Q: The target is a NUDIX hydrolase from a Methanomicrobiales archaeon.

Target sequence: MIPGEVPMIPAARSRPVEYEARNILASGGYHASRFSGLCSPVNVVGFNTRDLLLVQVRRARKPPGSITEINARFRTDLDSLRKIGGPRYCRKELWLYNLQEGWRSFEVFPGGVMELPEPRTGGRWP

Starting nanobody, numbered sequentially along the chain: QVQLVESGGGLVQAEGSLRLSCLVSGDIPGITDAGWYRQAPGKQREFVARINWDDDTLYADSVRGRFTISKDNSKKTLYLQMGSLQPEDTAVYYCRLFNSPKYWGQGTQVTVSS

Predicted complex (target, then binder):
């Protein structure tokens, strides 16, 4: 493979949830790109004049109930994201998609997560 | 920059059918996560149906089995096929895109007579 080239993948077989997250950030005025590294804790990177966002994107079949449940279910993934260093304006986020609730987004801290009150995705759906 | 226009409503007799359309215009790559809501007179707006980029669907219990949501990205149009309509389905129907800031259109009136 030539360095820097992305293999051609049929649109129906790519990782649509990561593409959707990237598109949401782009519609919100971020310069956004998918991070295609194998086993990377970051799936989408977005930046604007104020923020650098490192976004981990996950799909859940059933809605997670509590913050405690989210920390337990995604502990390994969250810990990997926490290990990435960055400048002070770097923010680490977890975006969870579920059909019943839509997107939920969380800021990720060394000791936990905090749900964002106005997620860039337009909030949870009934 | 994105506009939603609902159409296809009207007056129909009970047990009849209607197909609603929601034309999406503006600078978007397509309809990926979208749905329908409705509001009957004197009631709060309620969820009807949702479809995402994988064509997974979700329906309110009151419409499951009677309504079918679909999308056609070649026409940038979201559809709601409504069958076995009952007077309780009378409402203004609204479409919505979930991958952009919250926005409600004007809606399209559906009236089901007994």
């Amino acid at each position: 493979m030539i360095p820097g080239e992305v293999p051609m993948i049929p649109a129906a077989r790519s990782r649509p949830v990561e593409y959707e997250a990237r598109n949401i950030l782009a519609s919100g005025g971020y310069h956004a790109s998918r991070f295609s590294g194998l086993c990377s804790p970051v799936n989408v990177v977005g930046f604007n004049t104020r923020d650098l966002l490192l976004v981990q994107v996950r799909r859940a079949r059933k809605p997670p109930g509590s913050i405690t449940e989210i920390n337990a279910r995604f502990r390994t993934d969250l810990d990997s994201l926490r290990k990435i260093g960055g400048p002070r304006y770097c923010r680490k986020e977890l975006w969870l998609y579920n059909l019943q609730e839509g997107w939920r987004s969380f800021e990720v801290f060394p000791g936990g997560v905090m749900e964002l009150p106005e997620p860039r995705t337009g909030g949870r759906w009934p | 920059q994105v506009q939603l226009v609902e159409s296809g409503g009207g007056l129909v007799q009970a047990e009849g059918s209607l197909r609603l359309s929601c034309l999406v215009s503006g600078d978007i790559p397509g309809i990926t996560d979208a749905g329908w809501y409705r509001q009957a007179p004197g009631k709060q707006r309620e969820f009807v149906a949702r479809i995402n980029w994988d064509d997974d669907t979700l329906y309110a219990d009151s419409v499951r089995g009677r309504f079918t949501i679909s999308k056609d990205n070649s026409k940038k149009t979201l559809y709601l096929q409504m069958g076995s309509l009952q007077p309780e389905d009378t409402a203004v129907y609204y479409c919505r895109l979930f991958n952009s800031p919250k926005y409600w259109g004007q809606g399209t009136q559906v009236t089901v007579s007994s």

All structures and binding effects discussed here are computed predictions, not measurements.

The binder's N52, in CDR2, hydrogen-bonds to target Y97. Would you keep the N52D variant or drop it?

A: Drop it; predicted binding suffers, and no reliable pose emerges. Aspartate loses the amide's hydrogen-bond donor and adds charge to an already acidic loop, either of which may be responsible.

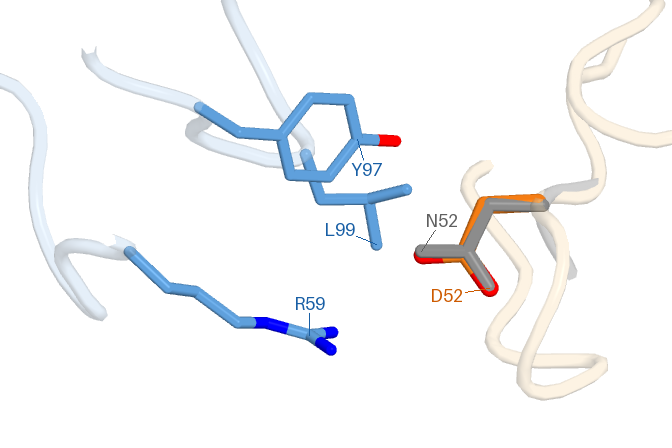
N52D laid onto the earlier pose near target R59, Y97 and L99, with the old side chain gray, the new one orange and target residues blue. In every panel, a dashed line is a polar contact in that particular model; only those that persist from model to model count as bonds in the text.

Q: Does N52P, replacing that same partner of target Y97, push predicted affinity up or down?

A: Down, by prediction, with the binder's placement uncertain. Proline has no side-chain group to bond with the tyrosine and may distort CDR2.

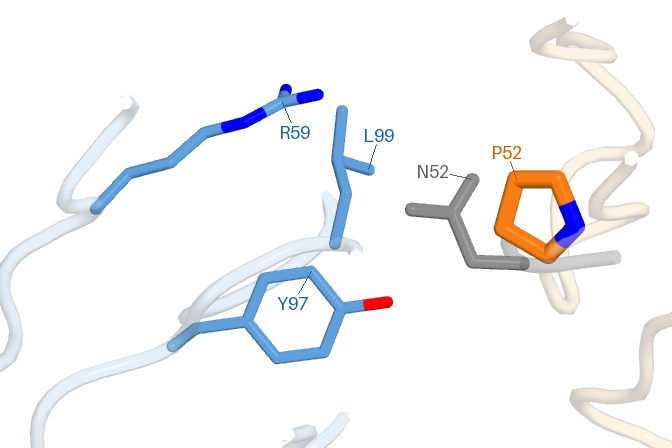
N52P with target R59, Y97 and L99.

Q: Binder D56, in CDR2, forms a salt bridge with target R59 and touches L99, while F98, in CDR3, rests against target W125. Is D56P/F98Y harmful or helpful to the complex?

A: Harmful in the model, which settles on no clear arrangement. Losing the charge that pairs with R59 is a plausible cause, but the two substitutions cannot be separated.

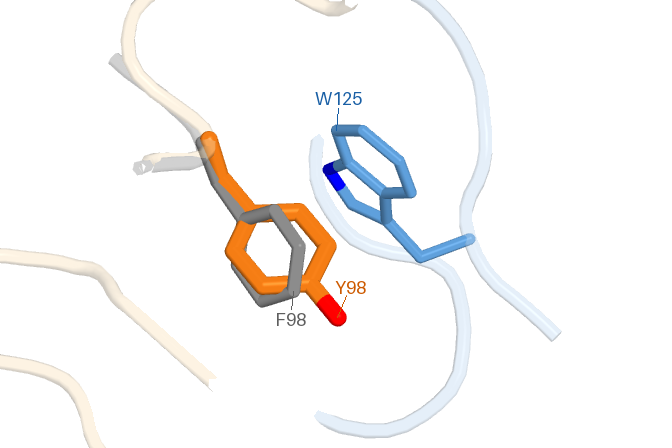
F98Y laid onto the earlier pose beside target W125.

Q: In CDR1, the binder's T32 hydrogen-bonds to target E20. Is T32S/N52D, which also alters the partner of target Y97, predicted to bind less well than the starting design?

A: Yes, weaker binding is predicted, without a dependable pose. N52D is already unfavorable alone, so this says little about serine, which keeps the hydroxyl.

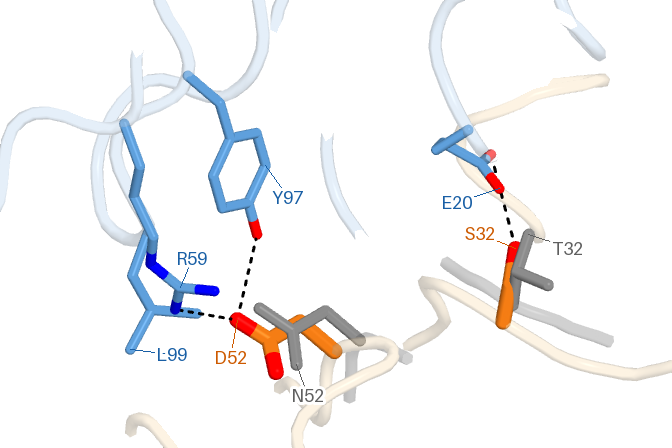
T32S/N52D with target E20, R59, Y97 and L99.

Q: Binder R50, in CDR2, hydrogen-bonds to the backbone of target L99 and lies against W125. Would R50F be expected to compromise the binder's hold?

A: Yes, it is predicted to, and the docking becomes uncertain. Phenylalanine could in principle stack on tryptophan, but it cannot donate a hydrogen bond to the backbone, which may matter more.

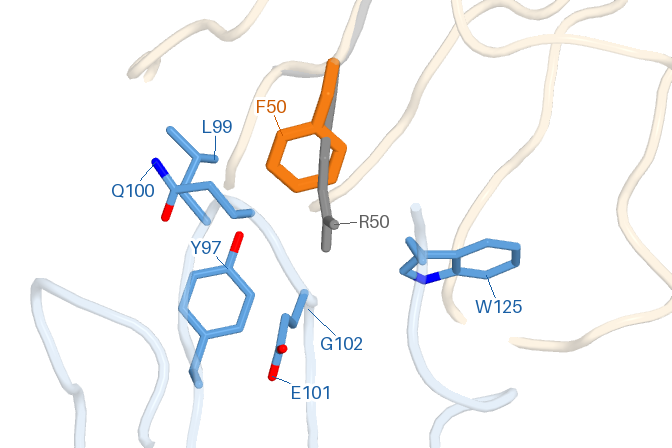
R50F laid onto the earlier pose near target Y97, L99, Q100, E101, G102 and W125.

Q: T32I replaces the binder threonine that bonds to target E20. In which direction does predicted binding move?

A: Downward: computed binding deteriorates, with no trustworthy pose. Isoleucine keeps threonine's branching but is larger and lacks the hydroxyl, suggesting that a small polar group suits this spot.

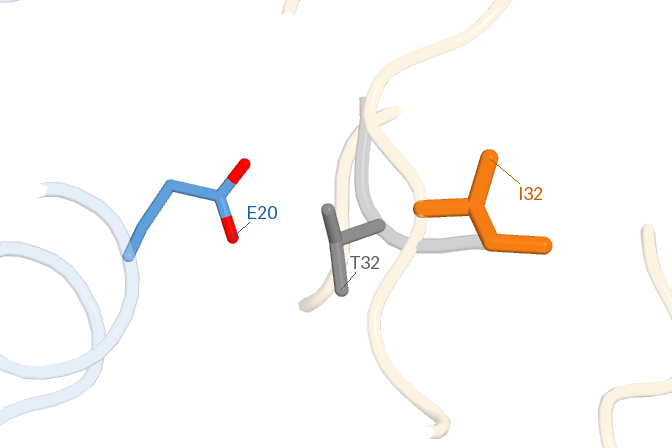
T32I laid onto the earlier pose beside target E20.

Q: R50I changes the binder arginine that meets target L99 and W125. Keep it or drop it?

A: Drop it; predicted binding suffers and the placement is unresolved. As with phenylalanine, a purely hydrophobic side chain seems a poor substitute for a long, positively charged donor.

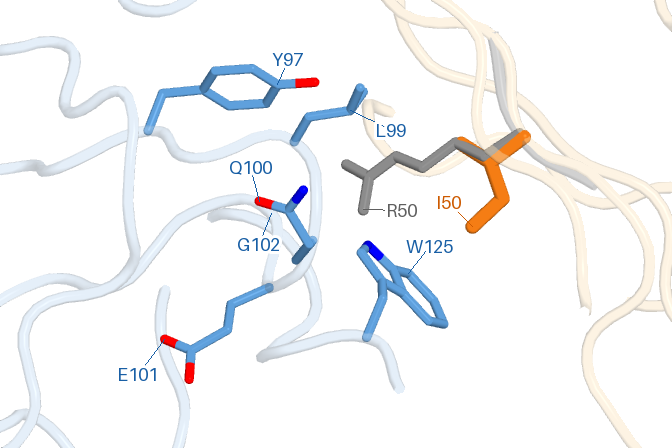
R50I laid onto the earlier pose near target Y97, L99, Q100, E101, G102 and W125.

Q: I'd welcome your opinion on whether F98H, at the binder ring resting on target W125, pushes computed affinity up or down.

A: Up, in the prediction, making this the current lead. Histidine still lies against W125. Elsewhere, binder W53 trades contact with target P16 for R15, and binder D54 gains a hydrogen bond to the R15 backbone. A smaller, more polar ring may let the binder settle differently while preserving the aromatic contact.

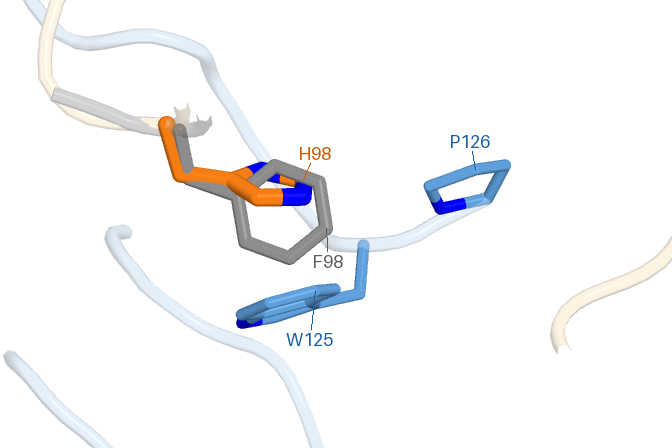
F98H with target W125 and P126.

Q: On that lead, is D56Y harmful or helpful, given that the binder's aspartate pairs with target R59 and touches L99?

A: Very harmful, as modelled, and no credible pose is found. Tyrosine might cover the leucine, but it gives up the negative charge that probably suits R59.

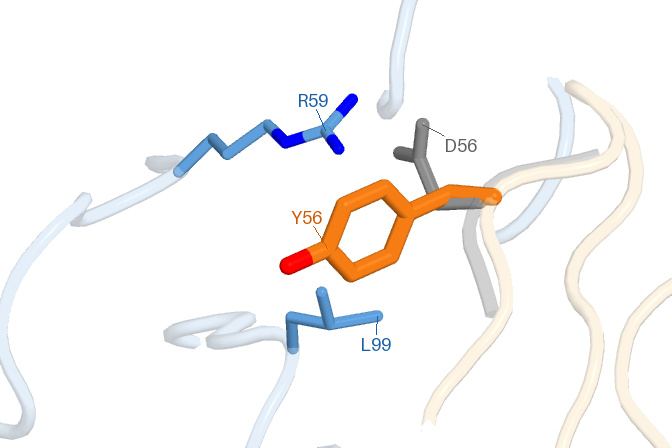
D56Y laid onto the earlier pose near target R59 and L99.

Q: Binder R96, in CDR3, only grazes target R124 and P126. Is D56N/R96K, which also alters the salt bridge to target R59, expected to bind less well than the current lead?

A: Yes, much weaker binding is predicted, with the pose in doubt. Asparagine keeps aspartate's size without its charge, which again points to the salt bridge, though R96K may contribute.

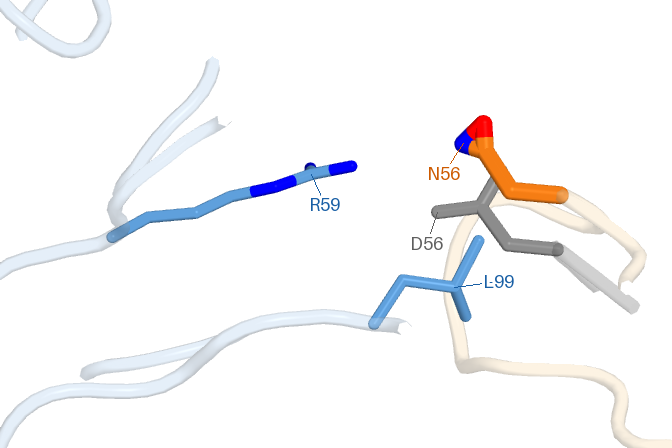
D56N with target R59 and L99.

Q: In CDR3, binder H98 sits against target W125, and N99 just brushes target E20. Would H98F/N99L compromise the modelled hold?

A: Yes, severely by prediction, leaving no well-defined complex. It reverses the favorable histidine substitution and puts a hydrophobic group near an acidic one. Leucine's own share is unknown.

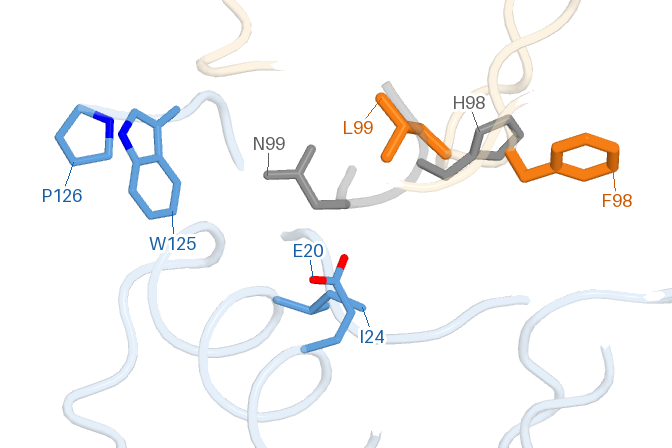
H98F/N99L with target E20, I24, W125 and P126.

Q: Binder D54, in CDR2, touches target S14, bonds to the R15 backbone and forms a salt bridge with R59. For D54Y, which way does predicted binding go?

A: Downward: computed binding deteriorates sharply, and the binder cannot be placed reliably. A bulky neutral ring probably fails to replace a compact carboxylate beside R59.

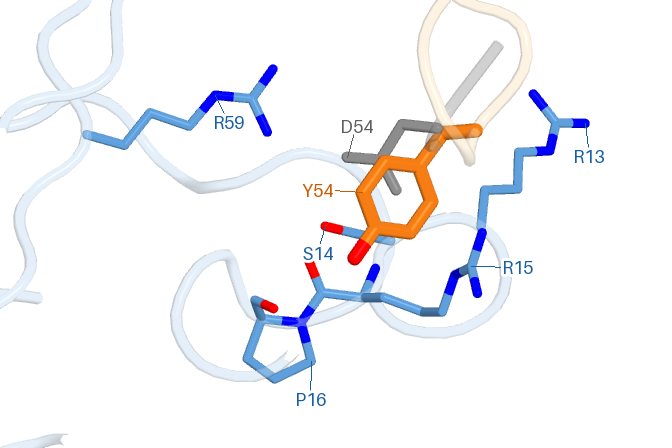
D54Y laid onto the earlier pose near target R13, S14, R15, P16 and R59.

Q: Binder P29, in CDR1, has no consistent target contact. W53, in CDR2, lies against target R15, V17, E20 and Y97, and its backbone bonds to R15. Would you keep P29S/W53F or drop it?

A: Keep it; predicted binding improves, and it becomes the current lead. F53 retains V17, E20 and Y97 while releasing R15, and binder N52 now nestles against target Y97 and L99. The smaller ring may let CDR2 sit closer. S29 makes no lasting contact but could affect CDR1's shape, so neither substitution can take sole credit.

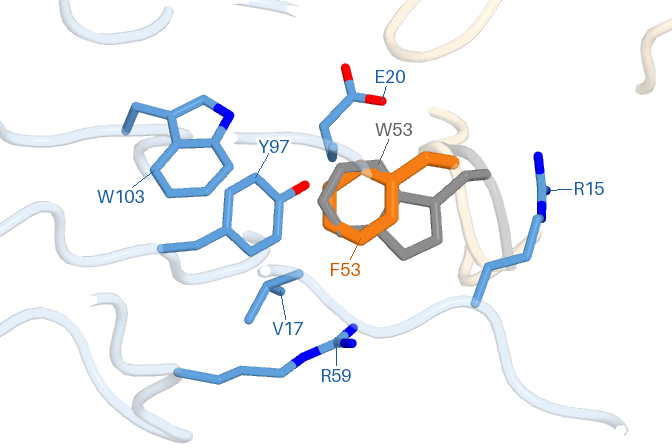
W53F with target R15, V17, E20, R59, Y97 and W103.

Q: Binder T57, in CDR2, makes only glancing contact with target L99. Does T57A push computed affinity up or down?

A: Down, according to the model. Alanine has no regular target contact, although binder R96 gains contact with target P126 and binder K102 bonds to the target's G122 backbone. These contacts do not explain the decline; threonine may help support CDR2's shape.

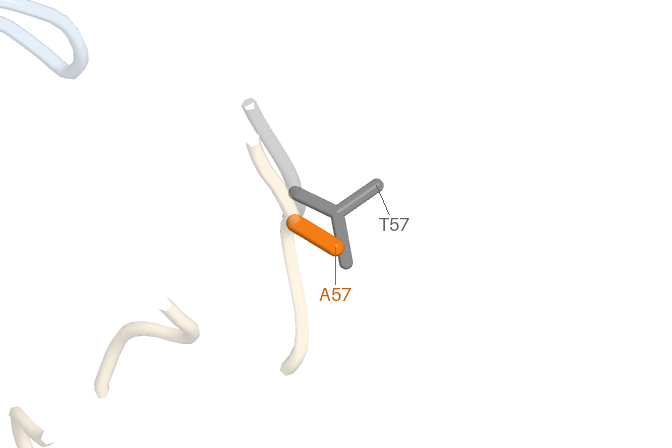
T57A, with no target residue close enough to be drawn.

Q: Binder T32 touches and hydrogen-bonds to target E20, while D56 pairs with target R59 and touches L99. Is T32R/D56W harmful or helpful?

A: Harmful, by prediction. R32 forms a salt bridge with E20, W56 still contacts L99, and binder H98 bonds to the target's R124 backbone. However, both D56 and D54 lose their bridges to R59, and binder Y37 leaves target P126. The lost pairing with R59 probably outweighs the gains, although neither substitution is tested alone.

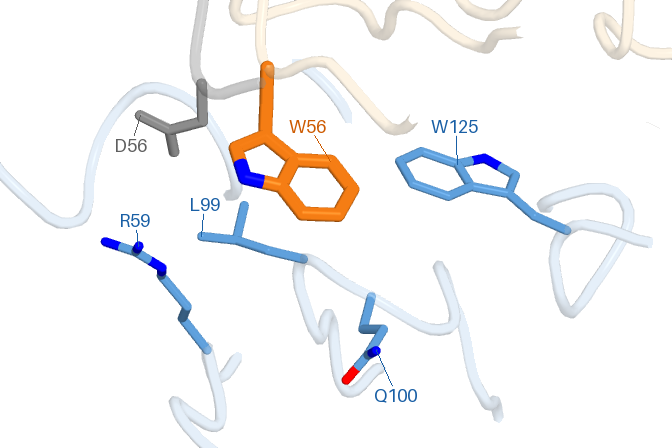
D56W with target R59, L99, Q100 and W125.

Q: Binder R50 now bonds to the backbone of target L99 and Q100 and lies against W125. Is R50K predicted to bind less well than the current lead?

A: No; much better binding is predicted, and it takes the lead. K50 bonds to the backbone of target L99 and W125 and fits against L99, W125 and P126. Binder T32 switches its hydrogen bond from target E20 to W103, and binder D33 packs against target Y97. Binder N52 loses its packing on Y97, and H98 loses a bond to the target's G123 backbone. Unlike phenylalanine or isoleucine, lysine preserves a charged donor, and its slimmer tip may fit between these target loops better than arginine's.

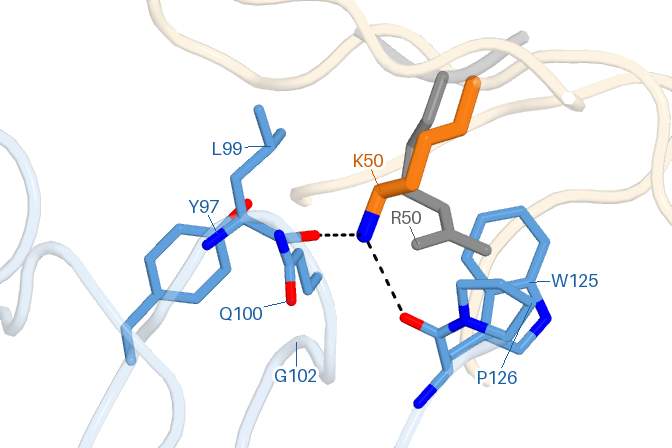
R50K with target Y97, L99, Q100, G102, W125 and P126.

Q: Which design is best overall?

A: The one carrying P29S/R50K/W53F/F98H, which is predicted to bind far better than the start and has a confidently modelled interface.

Its sequence is: QVQLVESGGGLVQAEGSLRLSCLVSGDISGITDAGWYRQAPGKQREFVAKINFDDDTLYADSVRGRFTISKDNSKKTLYLQMGSLQPEDTAVYYCRLHNSPKYWGQGTQVTVSS

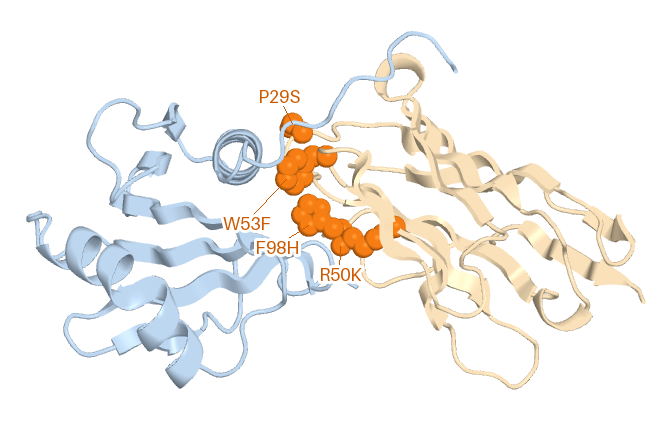
The whole final complex, with the target pale blue, the binder pale orange and side chains that differ from the start as orange spheres.

Q: What does this target want from a binder?

A: The predictions favor acidic residues at binder positions 54 and 56, both paired with target R59, and a slender positive donor at 50, where lysine reaches the backbone of target L99 and W125. Histidine is preferred to phenylalanine at 98, lying against target W125 and bonding to the T121 backbone.

Around target Y97, the favored design has hydrogen bonds from binder D33 and N52, plus an aromatic ring at 53 that also covers target P16, V17 and E20. Phenylalanine serves there, though it is only tested alongside S29. Binder T32 supplies a small polar group for target W103, while binder Y37, F47 and L58 add packing on target W125, P126 and L99, respectively.

The predictions argue against removing either charge facing target R59, against hydrophobic replacements at binder positions 32 and 50, against aspartate or proline at 52, and against trimming T57 to alanine.